Researcher: How does a binder grip a surface where exposed tryptophan and methionine lie among charged side chains and amides? It has to cover the greasy parts while leaving the polar groups with partners or water. The target is UPF0311 protein A4R43_09520, from Actinomycetes.

Target sequence: MPLIEPTLRFAFEARVKIAEPLWVGRAPEEEVMFTPITGGVVEGPRLTGEVLPYGGDWSTTRGKGESTELDARYLLRADDGGTIDIHNRGWYRAENEVEQRIRAGAEVSEAEYYYRTFPVFKTDAPAHAWLNTTVFVGMARAEAIDEVRIRFFALD

Starting 85-residue minibinder: SEKVKKNLELFKAIEELKDEMEAAKSLEEADAIGEKFKKLLLEKFGVSEEKAERVLAEIRRAAEENNADGLYIYLKRLFSGQVEQ

Backbone model:
């Protein structure tokens, strides 16, 4: 029997509003920063709602900026009132010149950098229970000075 | 755009700050470098007094820790898209 190939299906996008980072930890080989999450919106065929302002991202940067490990924890509120916990981990990396253009607000293709996540969701909302037992990947984009856009794809 | 050009000027200044901090031979020299950068933030880039003072404090701490690389990473993120705040 041939092995099946994985299939990804777009589920929803989060536009995550963020505030200025706090420099948390300083070590010879890694820098830890906390970026507060201040709100946002969720839109897509499988989920609509909002991002709640009670979380943040504890990011760890290594190799003088060569890689950043993402570690965000926050809540979503579905339009039906359901509360969804998200733990969104992943990796960001870009060449320094590319990162400067991103941070400056220039238009940069997603092909020029790596910004991917693997979220885990938890909820007791009946309409959203499928989130608890589905594998996802996130395709993230630095969209604006105060916003990260993350398209979540379910692995079928 | 003119916003992107201004922001790129800021990031070049941040990179120059990193290089100056790496070359500094004393905490006194690093402090002078930090005061110069604070003045640049206030006068050229429209950064608030409060934020510029916070940056100066982080520059001083980075000098004490010999951590110009960490300072560079932090400042790039702190000032993402700053010029038109």
């Amino acid at each position: 029997m041939p092995l099946i190939e994985p299939t990804l299906r777009f589920a929803f996008e989060a536009r995550v509003k963020i505030a200025e980072p706090l420099w948390v930890g300083r070590a010879p080989e890694e820098e830890v920063m906390f970026t507060p999450i201040t709100g946002g919106v969720v839109e897509g065929p499988r989920l609509t709602g909002e991002v709640l302002p009670y979380g943040g991202d504890w990011s760890t940067t290594r190799g003088k900026g060569e890689s950043t490990e993402l570690d965000a924890r926050y809540l979503l509120r579905a339009d039906d009132g359901g509360t969804i916990d998200i733990h969104n981990r992943g990796w960001y990396r870009a060449e320094n010149e590319v990162e400067q253009r991103i941070r400056a607000g220039a238009e940069v293709s997603e092909a020029e950098y790596y910004y991917r996540t693997f979220p885990v969701f938890k909820t007791d909302a009946p309409a959203h229970a499928w989130l608890n037992t589905t594998v996802f990947v996130g395709m993230a984009r630095a969209e604006a000075i105060d916003e990260v856009r993350i398209r979540f794809f379910a692995l079928d | 755009s003119e916003k992107v050009k201004k922001n790129l000027e800021l990031f070049k200044a941040i990179e120059e700050l990193k290089d100056e901090m790496e070359a500094a031979k004393s905490l006194e020299e690093a402090d002078a470098i930090g005061e110069k950068f604070k003045k640049l933030l206030l006068e050229k880039f429209g950064v608030s007094e409060e934020k510029a003072e916070r940056v100066l404090a982080e520059i001083r701490r980075a000098a004490e820790e010999n951590n110009a690389d960490g300072l560079y990473i932090y400042l790039k993120r702190l000032f993402s898209g700053q010029v038109e705040q």

Modeller: All structures and binding effects here are computed estimates that experiments would have to confirm. The binder's first helix lies along the target helix bearing Gln100 and Ala104. Its third faces the target's Glu20 and Arg26, and its fourth covers Trp23 and Met33.

Researcher: The first round is Glu15Gly + Lys51Ile. Binder Glu15, in helix 1, hydrogen-bonds to target Gln100, and Lys51, in helix 3, forms a salt bridge with target Glu20. Is this an improvement or a regression?

Modeller: A large predicted regression. Neither new residue keeps a steady contact. Both polar links vanish, and glycine may also loosen the helix, but their shares cannot be separated.

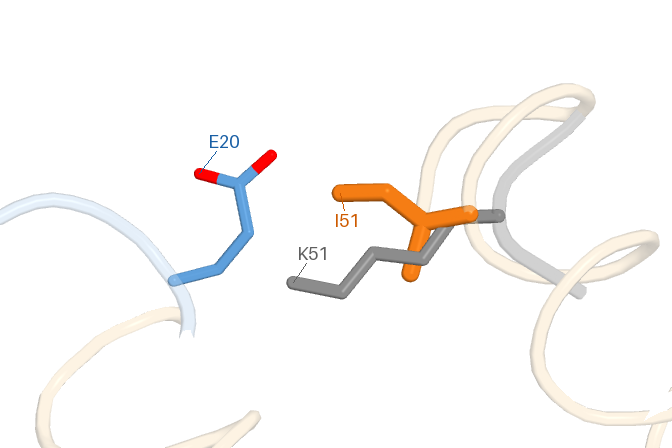
Lys51Ile near target Glu20, with the old side chain gray, the new one orange and target residues blue. The close-ups each come from a single predicted structure, whose polar contacts are dashed; the text goes by what most predictions agree on, which may be fewer bonds.

Researcher: Can I order Glu15His alone, replacing that partner of Gln100, without worrying about losing binding?

Modeller: No, binding is predicted to drop. His15 finds no steady partner, and binder Tyr72 also loses its hydrogen bond to Gln100. Glutamate may support a small polar network there.

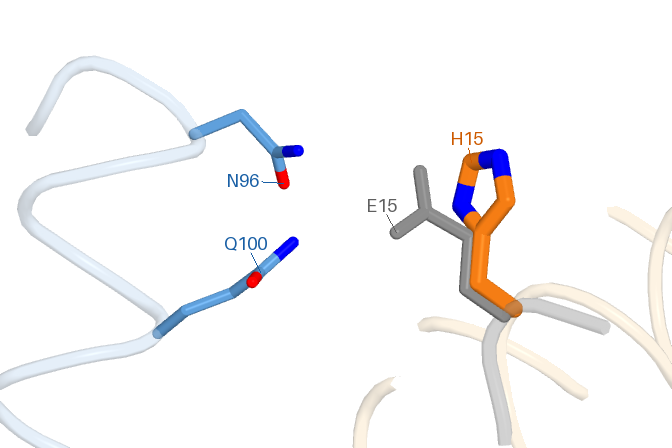
Glu15His with target Asn96 and Gln100.

Researcher: Binder Phe11, in helix 1, rests against target Gln100, Arg103 and Ala104. Is Phe11Leu harmful or helpful?

Modeller: Neither, according to the prediction, so the starting design remains the incumbent. Leucine still touches Arg103 and Ala104, although binder Tyr72, Lys76 and Ser80 each lose a hydrogen bond. The aromatic ring seems dispensable.

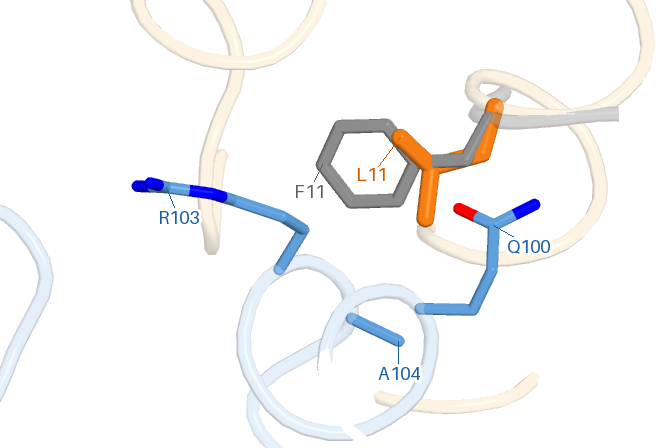
Phe11Leu with target Gln100, Arg103 and Ala104.

Researcher: How does Lys51Arg look for binding? The lysine both leans on target Glu20 and pairs with its charge.

Modeller: Unremarkable, with predicted binding about the same, and it is not kept. Arginine preserves the salt bridge, so either positive side chain appears to serve.

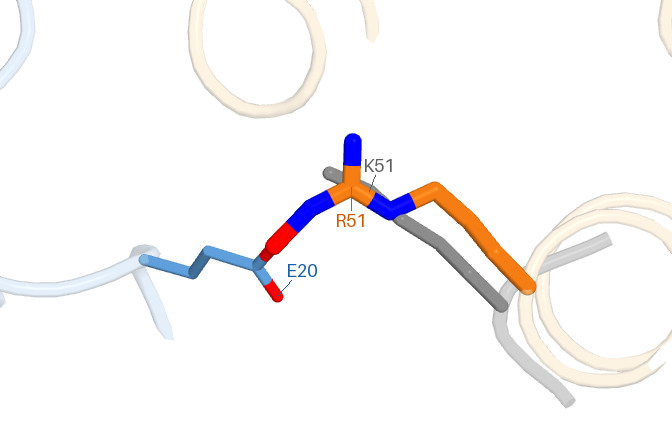
Lys51Arg with target Glu20.

Researcher: In helix 4, binder Asp69 forms a salt bridge with target Lys64, and Leu78 lies against target Glu20. Would Asp69Asn + Leu78Arg hurt how the binder sticks?

Modeller: Yes, it is predicted to hurt. Asn69 still touches Lys64 and hydrogen-bonds to the backbone of target Gly63, but the charge pair is gone. Arg78 pairs with Glu20 while binder Arg54 loses its own bridge there, so the new bridge may merely displace an old one.

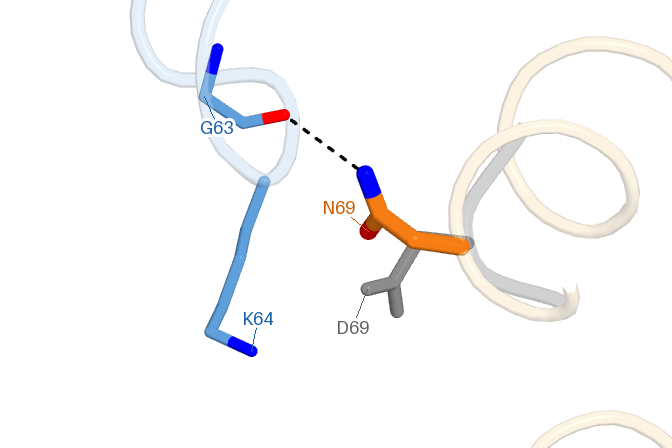
Asp69Asn with target Gly63 and Lys64.

Researcher: Does Glu15Asp + Leu78Asn, at the binder's contacts with Gln100 and Glu20, improve on the incumbent or regress?

Modeller: It regresses badly in the prediction. Asp15 keeps the hydrogen bond to Gln100, while Asn78 only grazes target Glu20 and Pro21. Losing leucine's nonpolar surface is a plausible cause, but the shorter acid could contribute too.

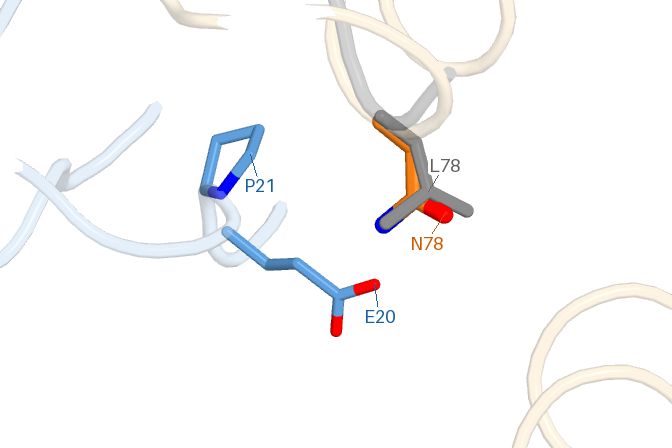
Leu78Asn with target Glu20 and Pro21.

Researcher: Binder Asn67, in the loop before helix 4, hydrogen-bonds to target Glu31. Can I order Asn67Asp without risking binding?

Modeller: No, predicted binding falls sharply. Asp67 pairs with target Arg26 instead, and the binder shifts, with Glu58 and Leu71 leaving target Trp23 and Ile73 leaving target Met33. Exchanging a hydrogen-bond donor for a negative charge beside Glu31 probably drives that move.

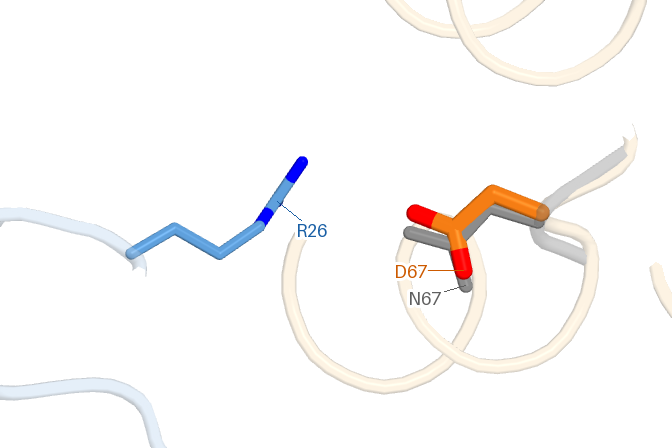
Asn67Asp with target Arg26, the old binder laid onto the new pose.

Researcher: Is Asn7Trp + Leu78His harmful or helpful? Binder Asn7, in helix 1, touches target Ala104 and hydrogen-bonds to its backbone, while Leu78 meets Glu20.

Modeller: Very harmful, the prediction suggests. No reliable binding arrangement emerges, so there are no new contacts to interpret. Tryptophan may be too bulky to stand in for the small amide, but histidine could equally be responsible.

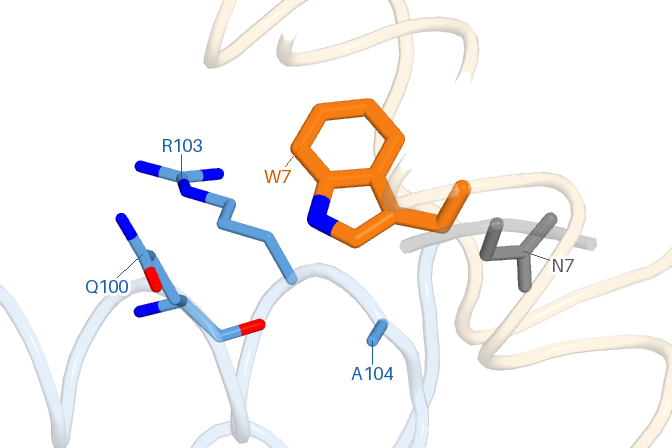
Asn7Trp with target Gln100, Arg103 and Ala104.

Researcher: How does Glu15Tyr + Tyr74Thr look? It replaces the acid bonded to Gln100 and the helix 4 ring covering target Trp23 and Met33.

Modeller: Very poor, with predicted binding deteriorating greatly. Again the binder's placement is uncertain. Threonine presumably covers much less of that greasy patch, though the loss of Glu15 confounds the comparison.

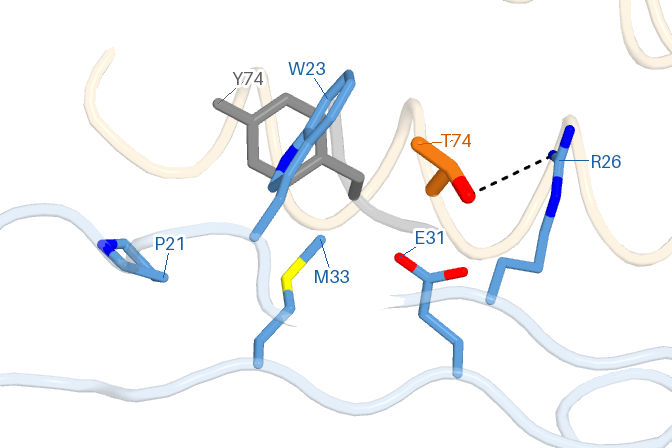
Tyr74Thr with target Pro21, Trp23, Arg26, Glu31 and Met33.

Researcher: Would Phe11Leu + Arg54Phe hurt? Phe11 sits against target Gln100, Arg103 and Ala104, and binder Arg54, in helix 3, bridges to Glu20.

Modeller: No, it is predicted to help, and this becomes the incumbent. Leu11 keeps those neighbours, and Phe54 makes no steady target contact. Binder Tyr74, however, now reaches target Pro21 and Leu22 and hydrogen-bonds to the Pro21 backbone. Phe11Leu alone was neutral, which points to Arg54Phe or the combination, perhaps acting indirectly by letting Tyr74 settle more closely.

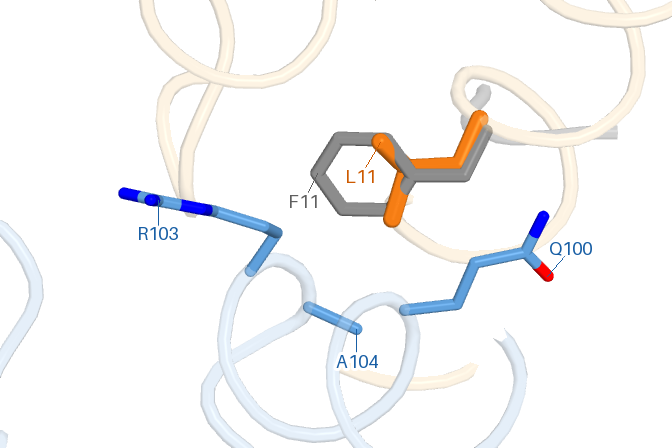
Phe11Leu with target Gln100, Arg103 and Ala104.

Researcher: In this incumbent, Glu15 and helix 4's Tyr72 both hydrogen-bond to target Gln100. Is Glu15Arg + Tyr72Trp an improvement or a regression?

Modeller: A predicted regression. Arg15 has no steady partner, and Trp72 only brushes target Lys64. Binder Leu11 also slips off Gln100. Leaving that amide without these partners likely costs binding, though neither replacement is isolated.

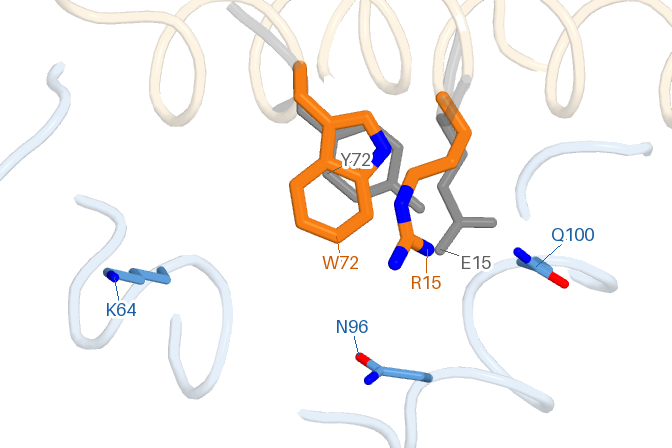
Tyr72Trp and Glu15Arg with target Lys64, Asn96 and Gln100.

Researcher: Can I order Leu78Tyr, changing only the leucine against Glu20, and expect binding to hold?

Modeller: No, a steep drop is predicted. Tyr78 makes no lasting target contact, and binder Glu15 and Tyr72 both lose their bonds to Gln100. Leucine's particular shape may help seat helix 4, but the contacts do not explain that distant effect.

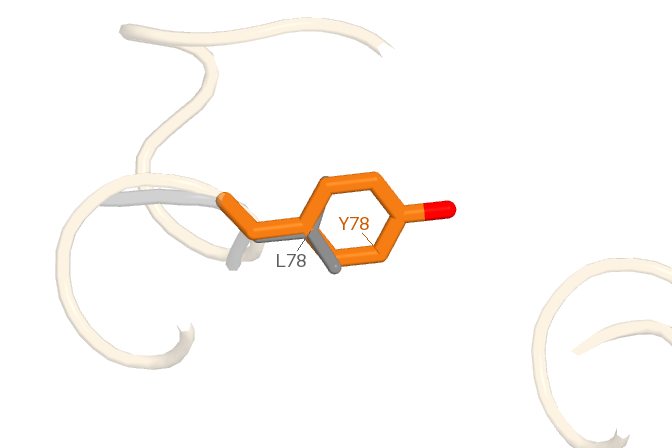
Leu78Tyr, with the old binder laid onto the new pose and no target residue close enough to draw.

Researcher: Binder Tyr74 now spans target Pro21, Leu22, Trp23 and Met33. Is Tyr74Val harmful or helpful?

Modeller: Harmful, as modelled. Valine reaches only Trp23 and cannot make the backbone hydrogen bond. Binder Asn67, Leu71 and Ile73 also lose their respective contacts with Glu31, Trp23 and Met33. Together with the threonine variant, this suggests that a short, branched side chain cannot fill the space.

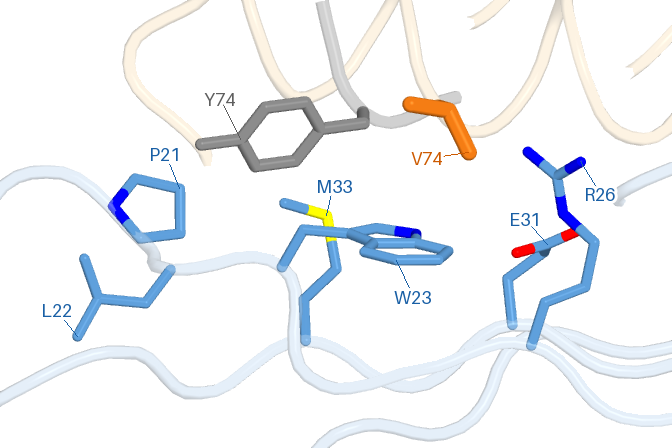
Tyr74Val with target Pro21, Leu22, Trp23, Arg26, Glu31 and Met33.

Researcher: How does Gln82Glu look? Binder Gln82, in the tail after helix 4, only skims target Glu20 and Ile145.

Modeller: Poor, as predicted binding deteriorates. Glu82 just grazes Ile145, so the contacts explain little. The added negative charge may be unwelcome near target Glu20 and Asp146.

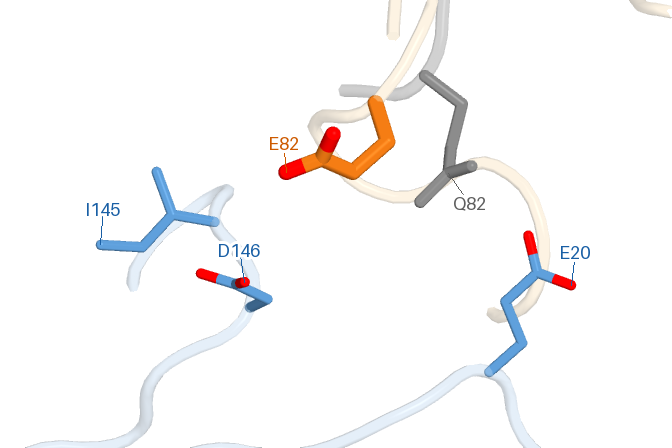
Gln82Glu with target Glu20, Ile145 and Asp146.

Researcher: Would Leu11Val hurt? The leucine nestles against target Gln100, Arg103 and Ala104.

Modeller: No, the prediction is that it helps, and it becomes the incumbent. Val11 keeps Gln100 and Arg103 but gives up Ala104, while binder Leu8 gains contact with Gln100. The smaller side chain may let the helices sit closer, although leucine's tie with phenylalanine shows that shrinking does not automatically pay.

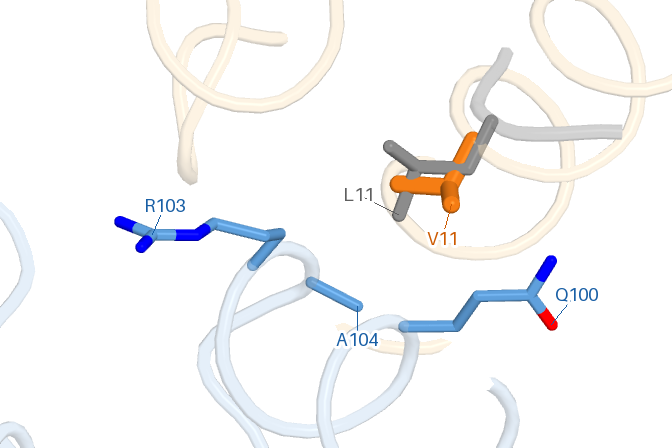
Leu11Val with target Gln100, Arg103 and Ala104.

Researcher: Which design is best overall, and what does this target want?

Modeller: The best carries Phe11Val + Arg54Phe relative to the start. It is predicted to bind far better, with a confidently modelled interface.

Final sequence: SEKVKKNLELVKAIEELKDEMEAAKSLEEADAIGEKFKKLLLEKFGVSEEKAEFVLAEIRRAAEENNADGLYIYLKRLFSGQVEQ

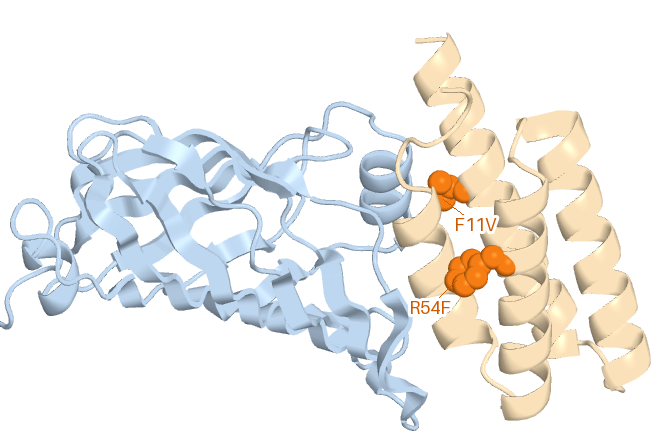
The final complex, with the target pale blue, the binder pale orange and side chains that differ from the start as orange spheres.

The predictions favor a nonpolar centre in helix 4, with tyrosine at 74 covering the target from Pro21 to Trp23 and Met33, and leucine at 78. Binder Leu71 and Ile73 flank the tyrosine, and Arg77 hydrogen-bonds to target Thr61 and Thr68, though none of these was varied.

Against the target helix, they favor a compact nonpolar residue at binder position 11, with Glu15 and Tyr72 bonding to target Asn96 and Gln100, and Asn7 to the Ala104 backbone. Support for Tyr72 and Asn7 comes only from paired replacements, as it does for Asp69. At the rim, binder position 51 takes lysine or arginine opposite Glu20, while 54 can give up its salt bridge for phenylalanine.

They argue against acids at binder positions 67 and 82, short branched residues at 74, and tyrosine at 78 or histidine at 15. A new salt bridge is no guarantee of better predicted binding, particularly when it comes at the expense of the packing around Trp23 and Met33.